Client: My target is a glutathione transferase from Pentapetalae, possibly just one domain of it: MGDEKVVLLDFWPSPFGMRVRTALAVKGIKYKYKEEDLSNKSDLLLKMNPIHKKIPVLIHNGKPVCESLIQVESIDEIWPHKSPLLPTNPYQRAIAKFWADFVEKKIYDLGKKVWTTKGEEQEAAKKEFIECLKLLEGELGNKDYFGGENLGYVDVVLVPFYSWFYAYEKCGNLALKESAPS

The starting design is a 70-residue minibinder: MSDLFKLMQIVINDFELYKQIVGALSKFLQEGKDEEIREAAKKLYEEAKKTKTIKEVDKVLEKLFRVVLN

Predicted starting complex, target first:
């Protein structure tokens, strides 16, 4: 609708912000992007997310939604017919949410450890990260996307880390070498 | 030999997504223990913000690798 107002408080390199930007873009939803300085957070950010004081914050008609997974699901519910992200079947919907939760609990933390640690801790993180990637490949199977023929909820949650997979490969033969053809 | 690598290739051919990766990596390196790496990462974060082409993003990522691998 031309008079709906969508504002995203964000930080340009945020993986969590990228999820929301991807969901809005896939659905063709117009929004106002507001870049935050995380060293000098705006009064608006502090008002709209007073509990965690973190980006991204999705503001729809003046009402804030916080946390990226919740924001993506909310976008899908508000515009359910524009490139649906979650399946309507309850079991398939629960499976999608399971894998999104898996990504949230495993991929971000392990990937961060690979970049920010060294030695034994880094090697342990690399090994566990590879195991997590193999589980994701099993779920992907022969599909083009986790959502099947089209980008779905799990894809949106995971897409910021597709870019990390590439960077990890260039940084010296992390897990992605085993899955990559030459 | 999985389709996961194929999805990664889509990202590196999108300037905005690639730039965002390099920005994110620069920020994550600022959270590490090594002060010299943190300071280098701060400079590279600002350089990443200014990039306008995939080639410029490549150069910043290469500098990040050199900082981490030394």
């Amino acid at each position: 609708m031309g008079d709906e107002k969508v504002v995203l408080l964000d930080f340009w390199p945020s993986p969590f912000g990228m999820r929301v930007r991807t969901a809005l873009a896939v659905k063709g939803i117009k929004y106002k992007y507001k870049e935050e300085d995380l060293s000098n957070k705006s009064d608006l950010l502090l008002k709209m997310n007073p509990i965690h004081k973190k980006i991204p914050v999705l503001i729809h008609n003046g009402k804030p939604v916080c946390e990226s997974l919740i924001q993506v699901e909310s976008i899908d519910e508000i515009w359910p017919h524009k490139s649906p992200l979650l399946p309507t079947n309850p079991y398939q919907r629960a499976i999608a949410k399971f894998w999104a939760d898996f990504v949230e609990k495993k991929i971000y933390d392990l990937g961060k450890k690979v970049w920010t640690t060294k030695g034994e801790e880094q090697e342990a993180a690399k090994k566990e990260f590879i195991e997590c990637l193999k589980l994701l490949e099993g779920e992907l199977g022969n599909k083009d996307y986790f959502g099947g023929e089209n980008l779905g909820y799990v894809d949106v949650v995971l897409v910021p880390f597709y870019s990390w997979f590439y960077a990890y490969e260039k940084c010296g033969n992390l897990a992605l070498k085993e899955s990559a053809p030459s | 030999m999985s389709d996961l690598f194929k999805l990664m290739q889509i990202v590196i051919n999108d300037f905005e997504l690639y730039k965002q990766i390099v920005g994110a990596l620069s920020k994550f390196l600022q959270e590490g223990k090594d002060e010299e790496i943190r300071e280098a990462a701060k400079k590279l974060y600002e350089e990443a913000k200014k990039t306008k082409t995939i080639k410029e993003v490549d150069k910043v990522l290469e500098k990040l690798f050199r900082v981490v691998l030394n």

How does it sit?

Consultant: Its first helix lays Leu7, Met8, Val11 and Ile12 on an aromatic patch formed by target Tyr145, Tyr162, Phe165 and Tyr166. The second runs from target Met18 past Ser163 to Trp115, the third touches target Trp12, and the fourth reaches target Lys170 and Cys171. These structures and all effects on binding come from computation, not experiment.

Client: Take that as the reference, with every substitution made in the binder. What does Leu29Glu do?

Consultant: Leu29 only grazes target Trp115. The candidate is predicted to bind far more weakly, and no reliable pose emerges. A charge beside that indole ring is probably costly.

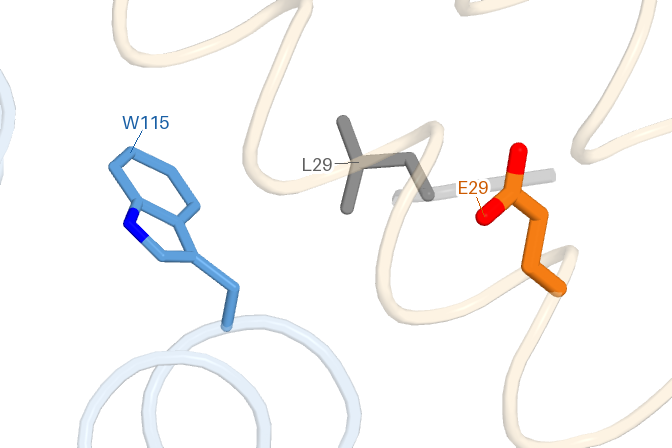
Leu29Glu overlaid on the reference pose near target Trp115, with the old side chain gray, the new one orange and the target blue. Here and below, any dashes link polar atoms that lie close in one sampled model; the text follows the consensus of the predictions, so the two can differ.

Client: And Ile21Glu?

Consultant: Ile21 rests against target Ser163. The modelled interaction gets stronger, making this the reference. Glu21 contacts target Met18 and Pro160 and hydrogen-bonds to both the side chain and backbone of Ser163. The carboxylate seems to satisfy polar groups that isoleucine can only cover.

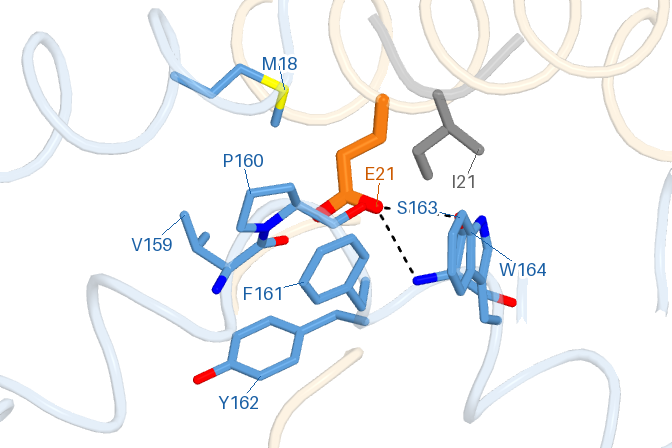
Ile21Glu with target Met18, Pro160 and Ser163.

Client: What about Gln20Arg?

Consultant: Gln20 touches target Trp12 and Met18 and hydrogen-bonds to target Arg21. Predicted binding is essentially unchanged, so the reference stays. Arg20 keeps the tryptophan contact but brings its positive charge near the target's arginine. The contacts don't explain why that is tolerated.

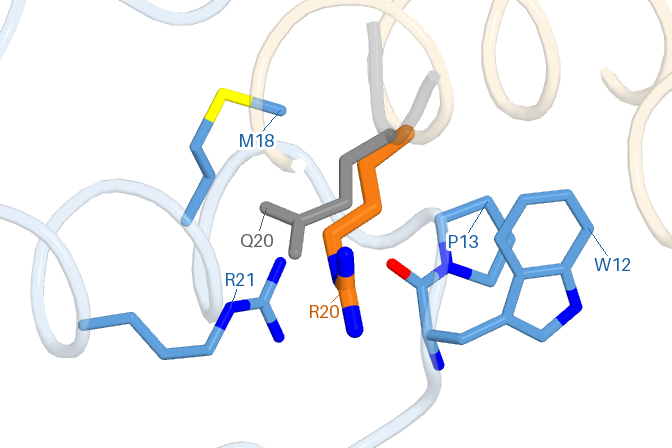
Gln20Arg with target Trp12, Met18 and Arg21.

Client: How does Glu21Lys fare?

Consultant: Glu21 holds those hydrogen bonds to target Ser163. Lysine is predicted to destabilize the complex greatly, leaving no dependable pose. The site likely needs a hydrogen-bond acceptor, which lysine's side chain lacks.

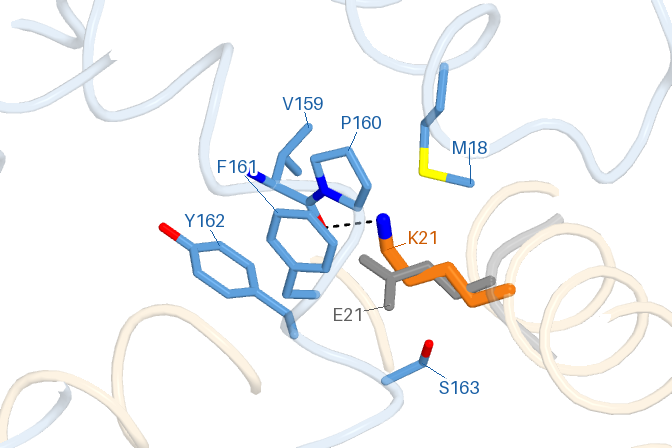
Glu21Lys with target Met18, Pro160 and Ser163.

Client: Suppose Lys19Leu comes with Phe65Pro?

Consultant: Lys19 lies against target Trp12, and Phe65 against target Trp115 and Ala167. This is expected to be a much weaker binder, with no clear placement. Proline may disrupt the fourth helix, though the two effects can't be separated.

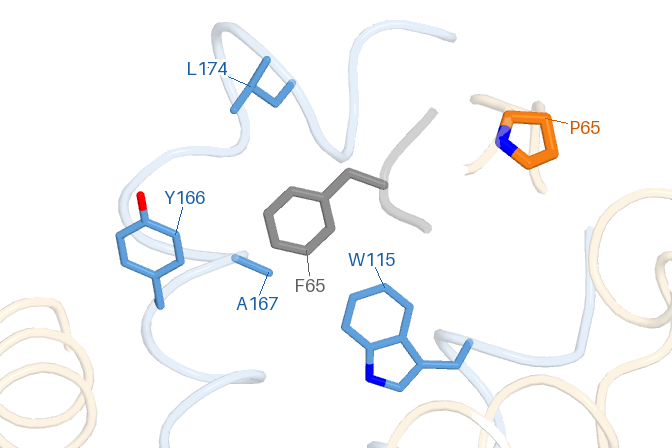
Phe65Pro overlaid on the reference pose near target Trp115 and Ala167.

Client: What happens with Leu29Val?

Consultant: In the current reference, Leu29 leans on target Trp115. The candidate is predicted to bind more tightly and is carried forward. Val29 keeps that contact, so a compact nonpolar group may fit the ring better than either leucine or a charged glutamate.

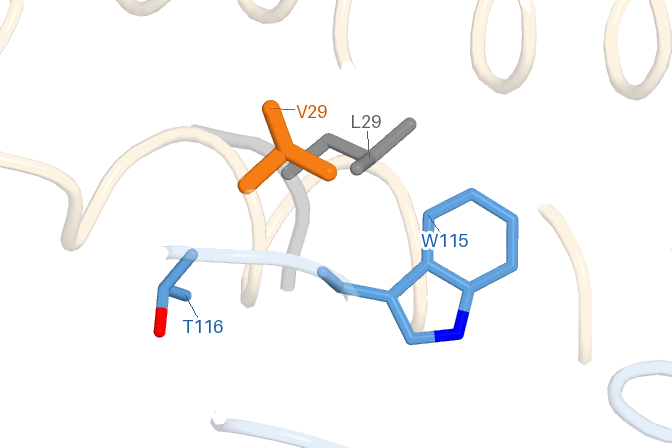
Leu29Val with target Trp115 and Thr116.

Client: And Leu7Met together with Phe65Ala?

Consultant: Leu7 touches target Leu140, Tyr145, Phe146 and Tyr162, while Phe65 touches target Trp115, Ala167 and Cys171. The pair is predicted to stabilize the complex, and both enter the reference. Met7 meets target Tyr145, Phe146 and Asp155, Ala65 retains only Cys171, and binder Phe5 gains target Tyr162 and Phe165. Flexible methionine may let Phe5 settle in, but this candidate alone can't assign credit.

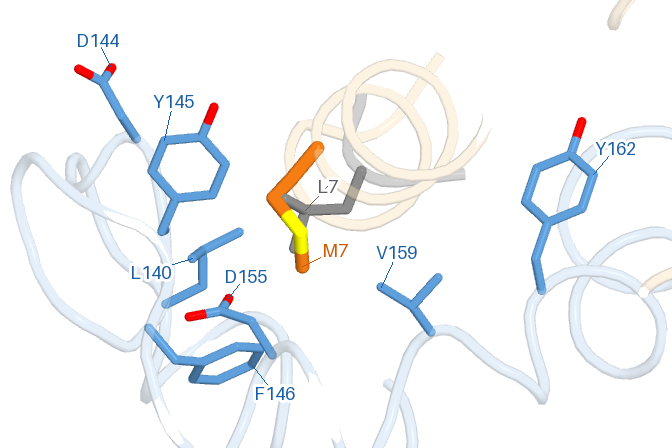
Leu7Met with target Tyr145, Phe146, Asp155 and Tyr162.

Client: What about Met7Leu, keeping Ala65?

Consultant: Met7 sits against target Tyr145, Phe146 and Asp155. With leucine the modelled interaction gets weaker, so methionine stays. Leu7 regains target Leu140 and Tyr162, while binder Phe5 loses Tyr162 and Phe165. This suggests that leucine competes with Phe5 for the aromatic patch.

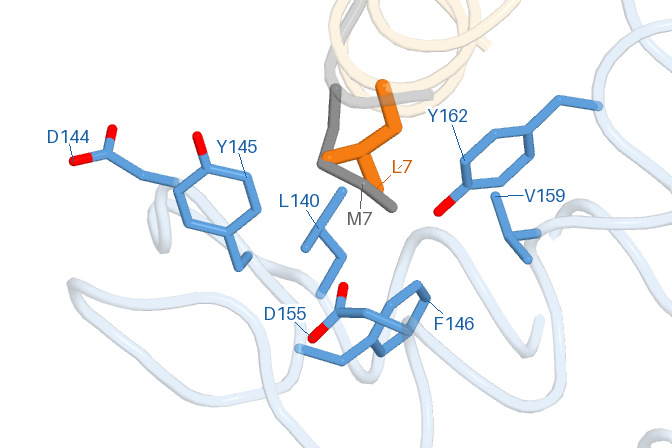
Met7Leu with target Leu140, Tyr145, Phe146 and Tyr162.

Client: How do Asp14Lys, Gln20Met and Leu25His do together?

Consultant: Asp14 brushes target Tyr145, Gln20 contacts target Met18, and Leu25 nestles among target Trp115, Ser163 and Trp164. The candidate is predicted to bind much more weakly and has no trustworthy pose. Polar histidine between the tryptophans is a plausible cause, but it isn't isolated.

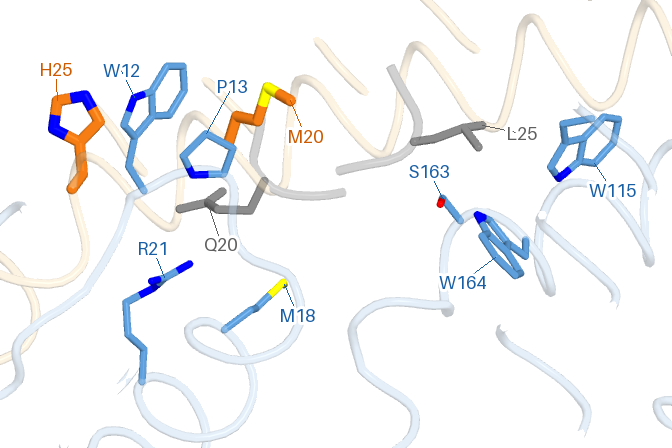
Gln20Met and Leu25His with target Met18, Arg21, Trp115 and Trp164.

Client: And Phe28Val, Leu61Phe and Leu69Ser?

Consultant: Phe28 touches target Tyr108, Lys112 and Trp164, and Leu61 touches target Tyr162, Ser163 and Tyr166. Leu69 meets target Val114, Trp115 and Ala167, its backbone hydrogen-bonding to Lys126. The modelled interaction gets far weaker, with no convincing placement. Lost nonpolar packing or crowding at position 61 could be responsible.

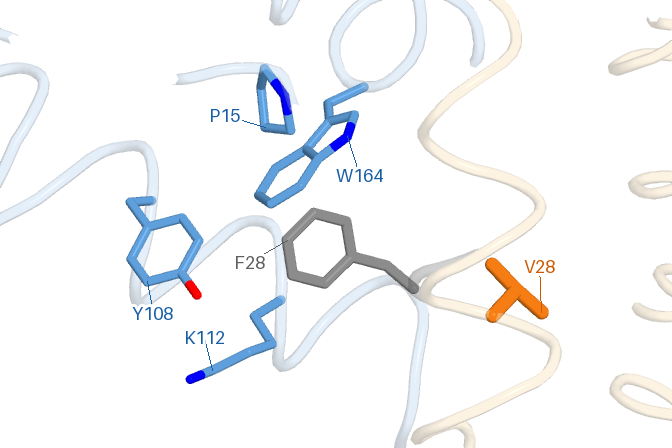
Phe28Val overlaid on the reference pose near target Tyr108, Lys112 and Trp164.

Client: What of Met8Glu, Leu25Trp and Asp58Tyr?

Consultant: Met8 lies among target Leu158, Val159, Tyr162 and Phe165, and Leu25 among Trp115, Ser163 and Trp164. Asp58 hydrogen-bonds to target Tyr162 and, through its backbone, Tyr166. These substitutions are predicted to destabilize the complex severely. Trp25 still reaches both tryptophans, but Glu8 merely skims Tyr166, and Tyr58 touches that ring without either hydrogen bond. Emptying the nonpolar site around position 8 is one likely contributor.

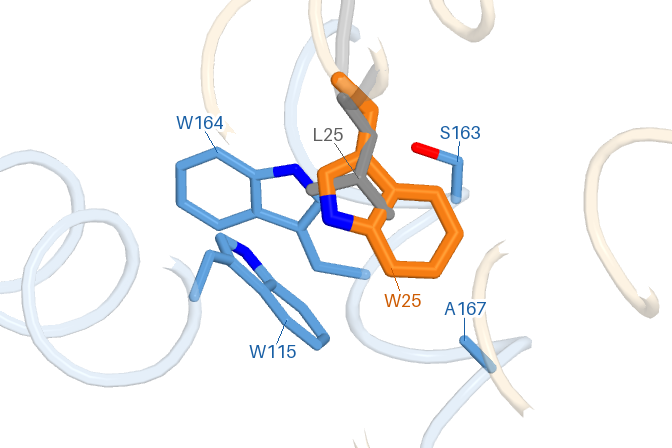
Leu25Trp with target Trp115, Trp164 and Ala167.

Client: How about Asp3Arg with Gly32Ser?

Consultant: Both are loop positions, Asp3 just reaching target Leu140 and Gly141, and Gly32 just reaching target Thr116. A much weaker binder is expected. Arg3 hydrogen-bonds to the target backbone at Gly141, Asn142 and Lys143, while Ser32 makes no lasting contact. Those contacts don't account for the loss.

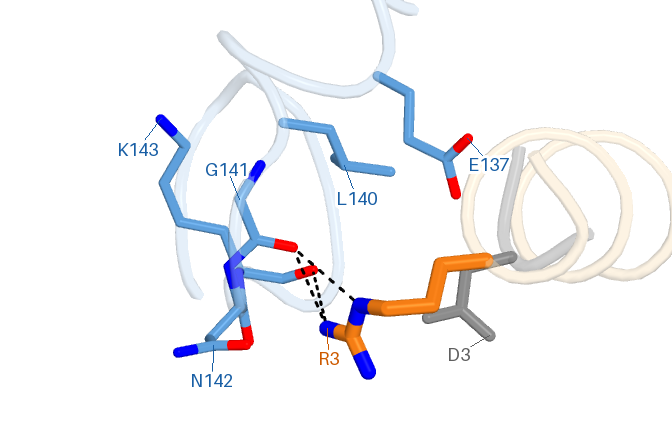
Asp3Arg with target Glu137, Gly141, Asn142 and Lys143.

Client: And Gly32Ser alone?

Consultant: Gly32 has only that glancing contact with target Thr116. The modelled interaction stays about level, and glycine is kept. Ser32 rests on Thr116, and binder Lys6 and Lys33 gain salt bridges to target Asp144 and Glu121, apparently with little net benefit.

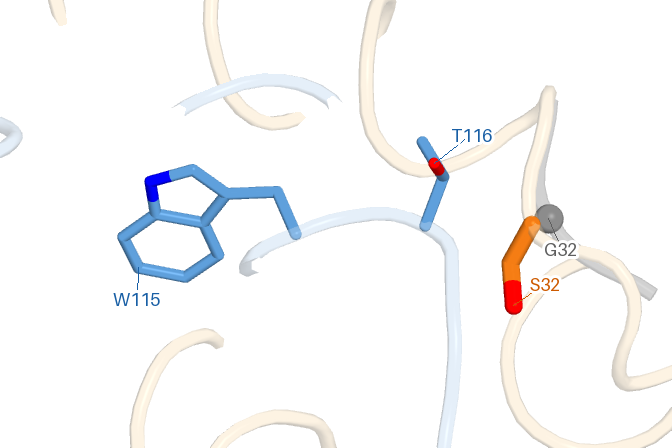
Gly32Ser with target Trp115 and Thr116.

Client: Then Asp3Arg alone?

Consultant: Asp3 hardly engages target Leu140 and Gly141. The candidate is predicted to bind far more weakly, so arginine could explain the paired result. Arg3 again bonds to the target backbone from Gly141 to Lys143, while binder Leu4 trades target Glu137 for Phe165. Reaching that loop may shift the binder's N-terminus unfavorably.

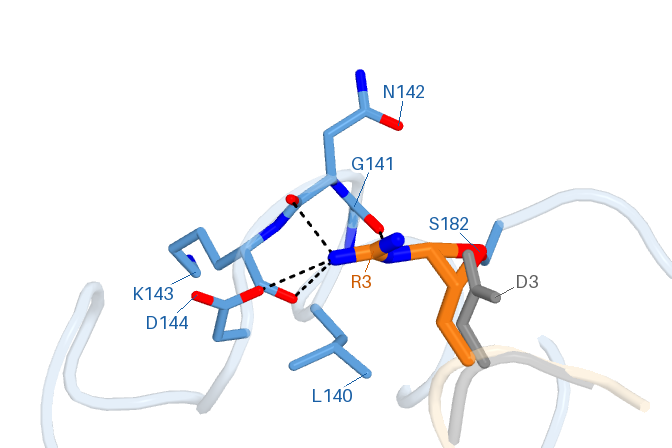
Asp3Arg with target Gly141, Asn142, Lys143 and Ser182.

Client: What does Ala24Gly do?

Consultant: Ala24 lightly touches target Pro13 and Pro15. The modelled interaction gets much weaker. Gly24 still grazes target Pro13, and binder Leu4 loses target Glu137. Glycine can loosen a helix, but these small contact changes leave the size of the effect unexplained.

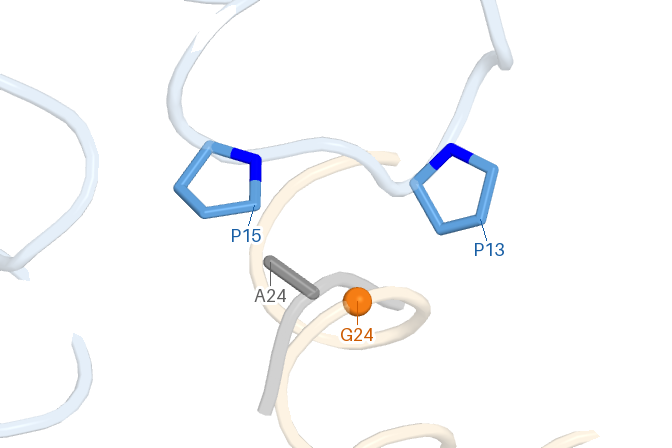
Ala24Gly with target Pro13 and Pro15.

Client: And Asp3Arg paired with Met7Leu?

Consultant: Asp3 skims target Leu140 and Gly141, and Met7 contacts target Tyr145, Phe146 and Asp155. The pair is predicted to destabilize the complex greatly. Arg3 bonds to the Gly141 backbone, and Leu7 keeps only the two aromatic contacts. Neither seems to offset the other's cost.

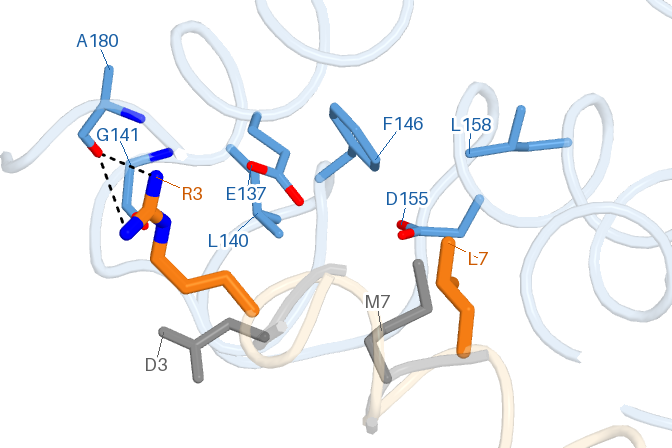
Met7Leu and Asp3Arg with target Gly141, Phe146 and Asp155.

Client: What about Asp3Arg, Ala24Gly and Phe28Thr?

Consultant: Asp3 and Ala24 make their light contacts near target Gly141 and Pro13, while Phe28 lies on target Tyr108, Lys112 and Trp164. This is expected to be a stronger binder, and it becomes the reference. Thr28 keeps Lys112 and Trp164, Gly24 brushes target Pro13, and binder Gln20 gains a hydrogen bond to target Arg21. Arg3 now only grazes target Glu137, without bonding to the Gly141 loop. Since Asp3Arg and Ala24Gly each fare badly alone, the smaller Thr28 may permit a seating that accommodates them, though its effect isn't isolated.

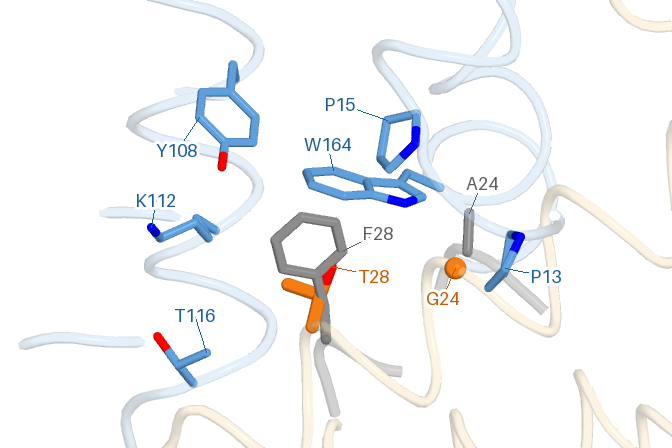
Phe28Thr and Ala24Gly with target Pro13, Tyr108, Lys112 and Trp164.

Client: How do Phe5Gln, Asp58Gln and Leu61Thr fare?

Consultant: Phe5 contacts target Glu137, Leu140, Tyr162 and Phe165, Asp58 forms a salt bridge with target Lys170, and Leu61 rests on target Tyr166 and Ala167. The candidate is predicted to bind far more weakly, with no reliable pose. Losing nonpolar packing and a charge pair together probably removes too much support.

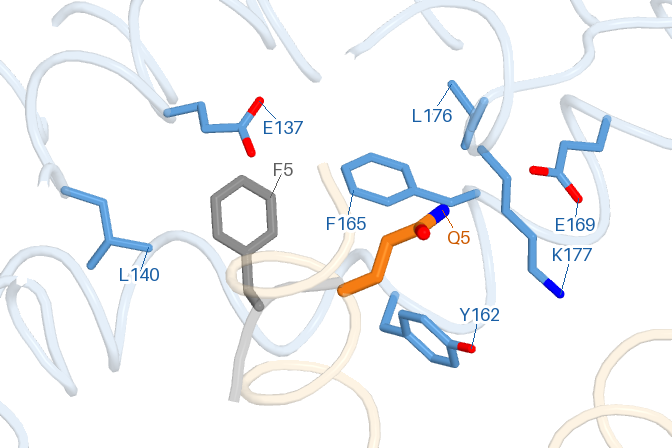
Phe5Gln with target Glu137, Leu140, Tyr162 and Phe165.

Client: Which design is best overall?

Consultant: The one carrying Asp3Arg, Leu7Met, Ile21Glu, Ala24Gly, Phe28Thr, Leu29Val and Phe65Ala. Its interface is confidently modelled, and it is predicted to bind far more tightly than the start: MSRLFKMMQIVINDFELYKQEVGGLSKTVQEGKDEEIREAAKKLYEEAKKTKTIKEVDKVLEKLARVVLN

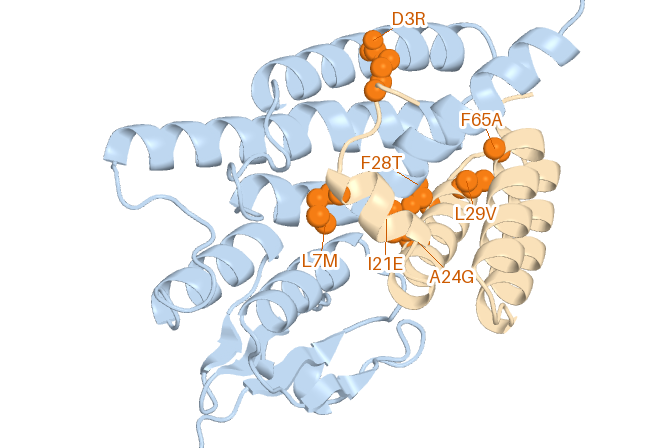
The whole final complex, with the target pale blue, the binder pale orange and side chains that differ from the start as orange spheres.

Client: So what does this target want from a binder?

Consultant: The predictions favor nonpolar cover for two aromatic regions. Binder Phe5, Met7, Met8, Val11, Ile12 and Leu61 cover the patch around target Tyr145, Tyr162, Phe165 and Tyr166, with methionine preferred to leucine at 7. Binder Leu25 meets target Trp115 and Trp164, joined at Trp115 by a compact Val29. Between these regions, binder position 21 favors glutamate, hydrogen-bonded to target Ser163. Binder Lys6, Glu31, Asp34 and Asp58 add salt bridges to target Asp144, Lys112, Lys118 and Lys170 respectively, though their individual worth is unknown.

The predictions disfavor lysine at binder position 21 and glutamate at 29. Combined substitutions also argue, less directly, against proline in the fourth helix and polar replacements at 5, 8, 25, 61 or 69. Arg3 and Gly24 are favored only as a set with Thr28, so avoid adopting either alone.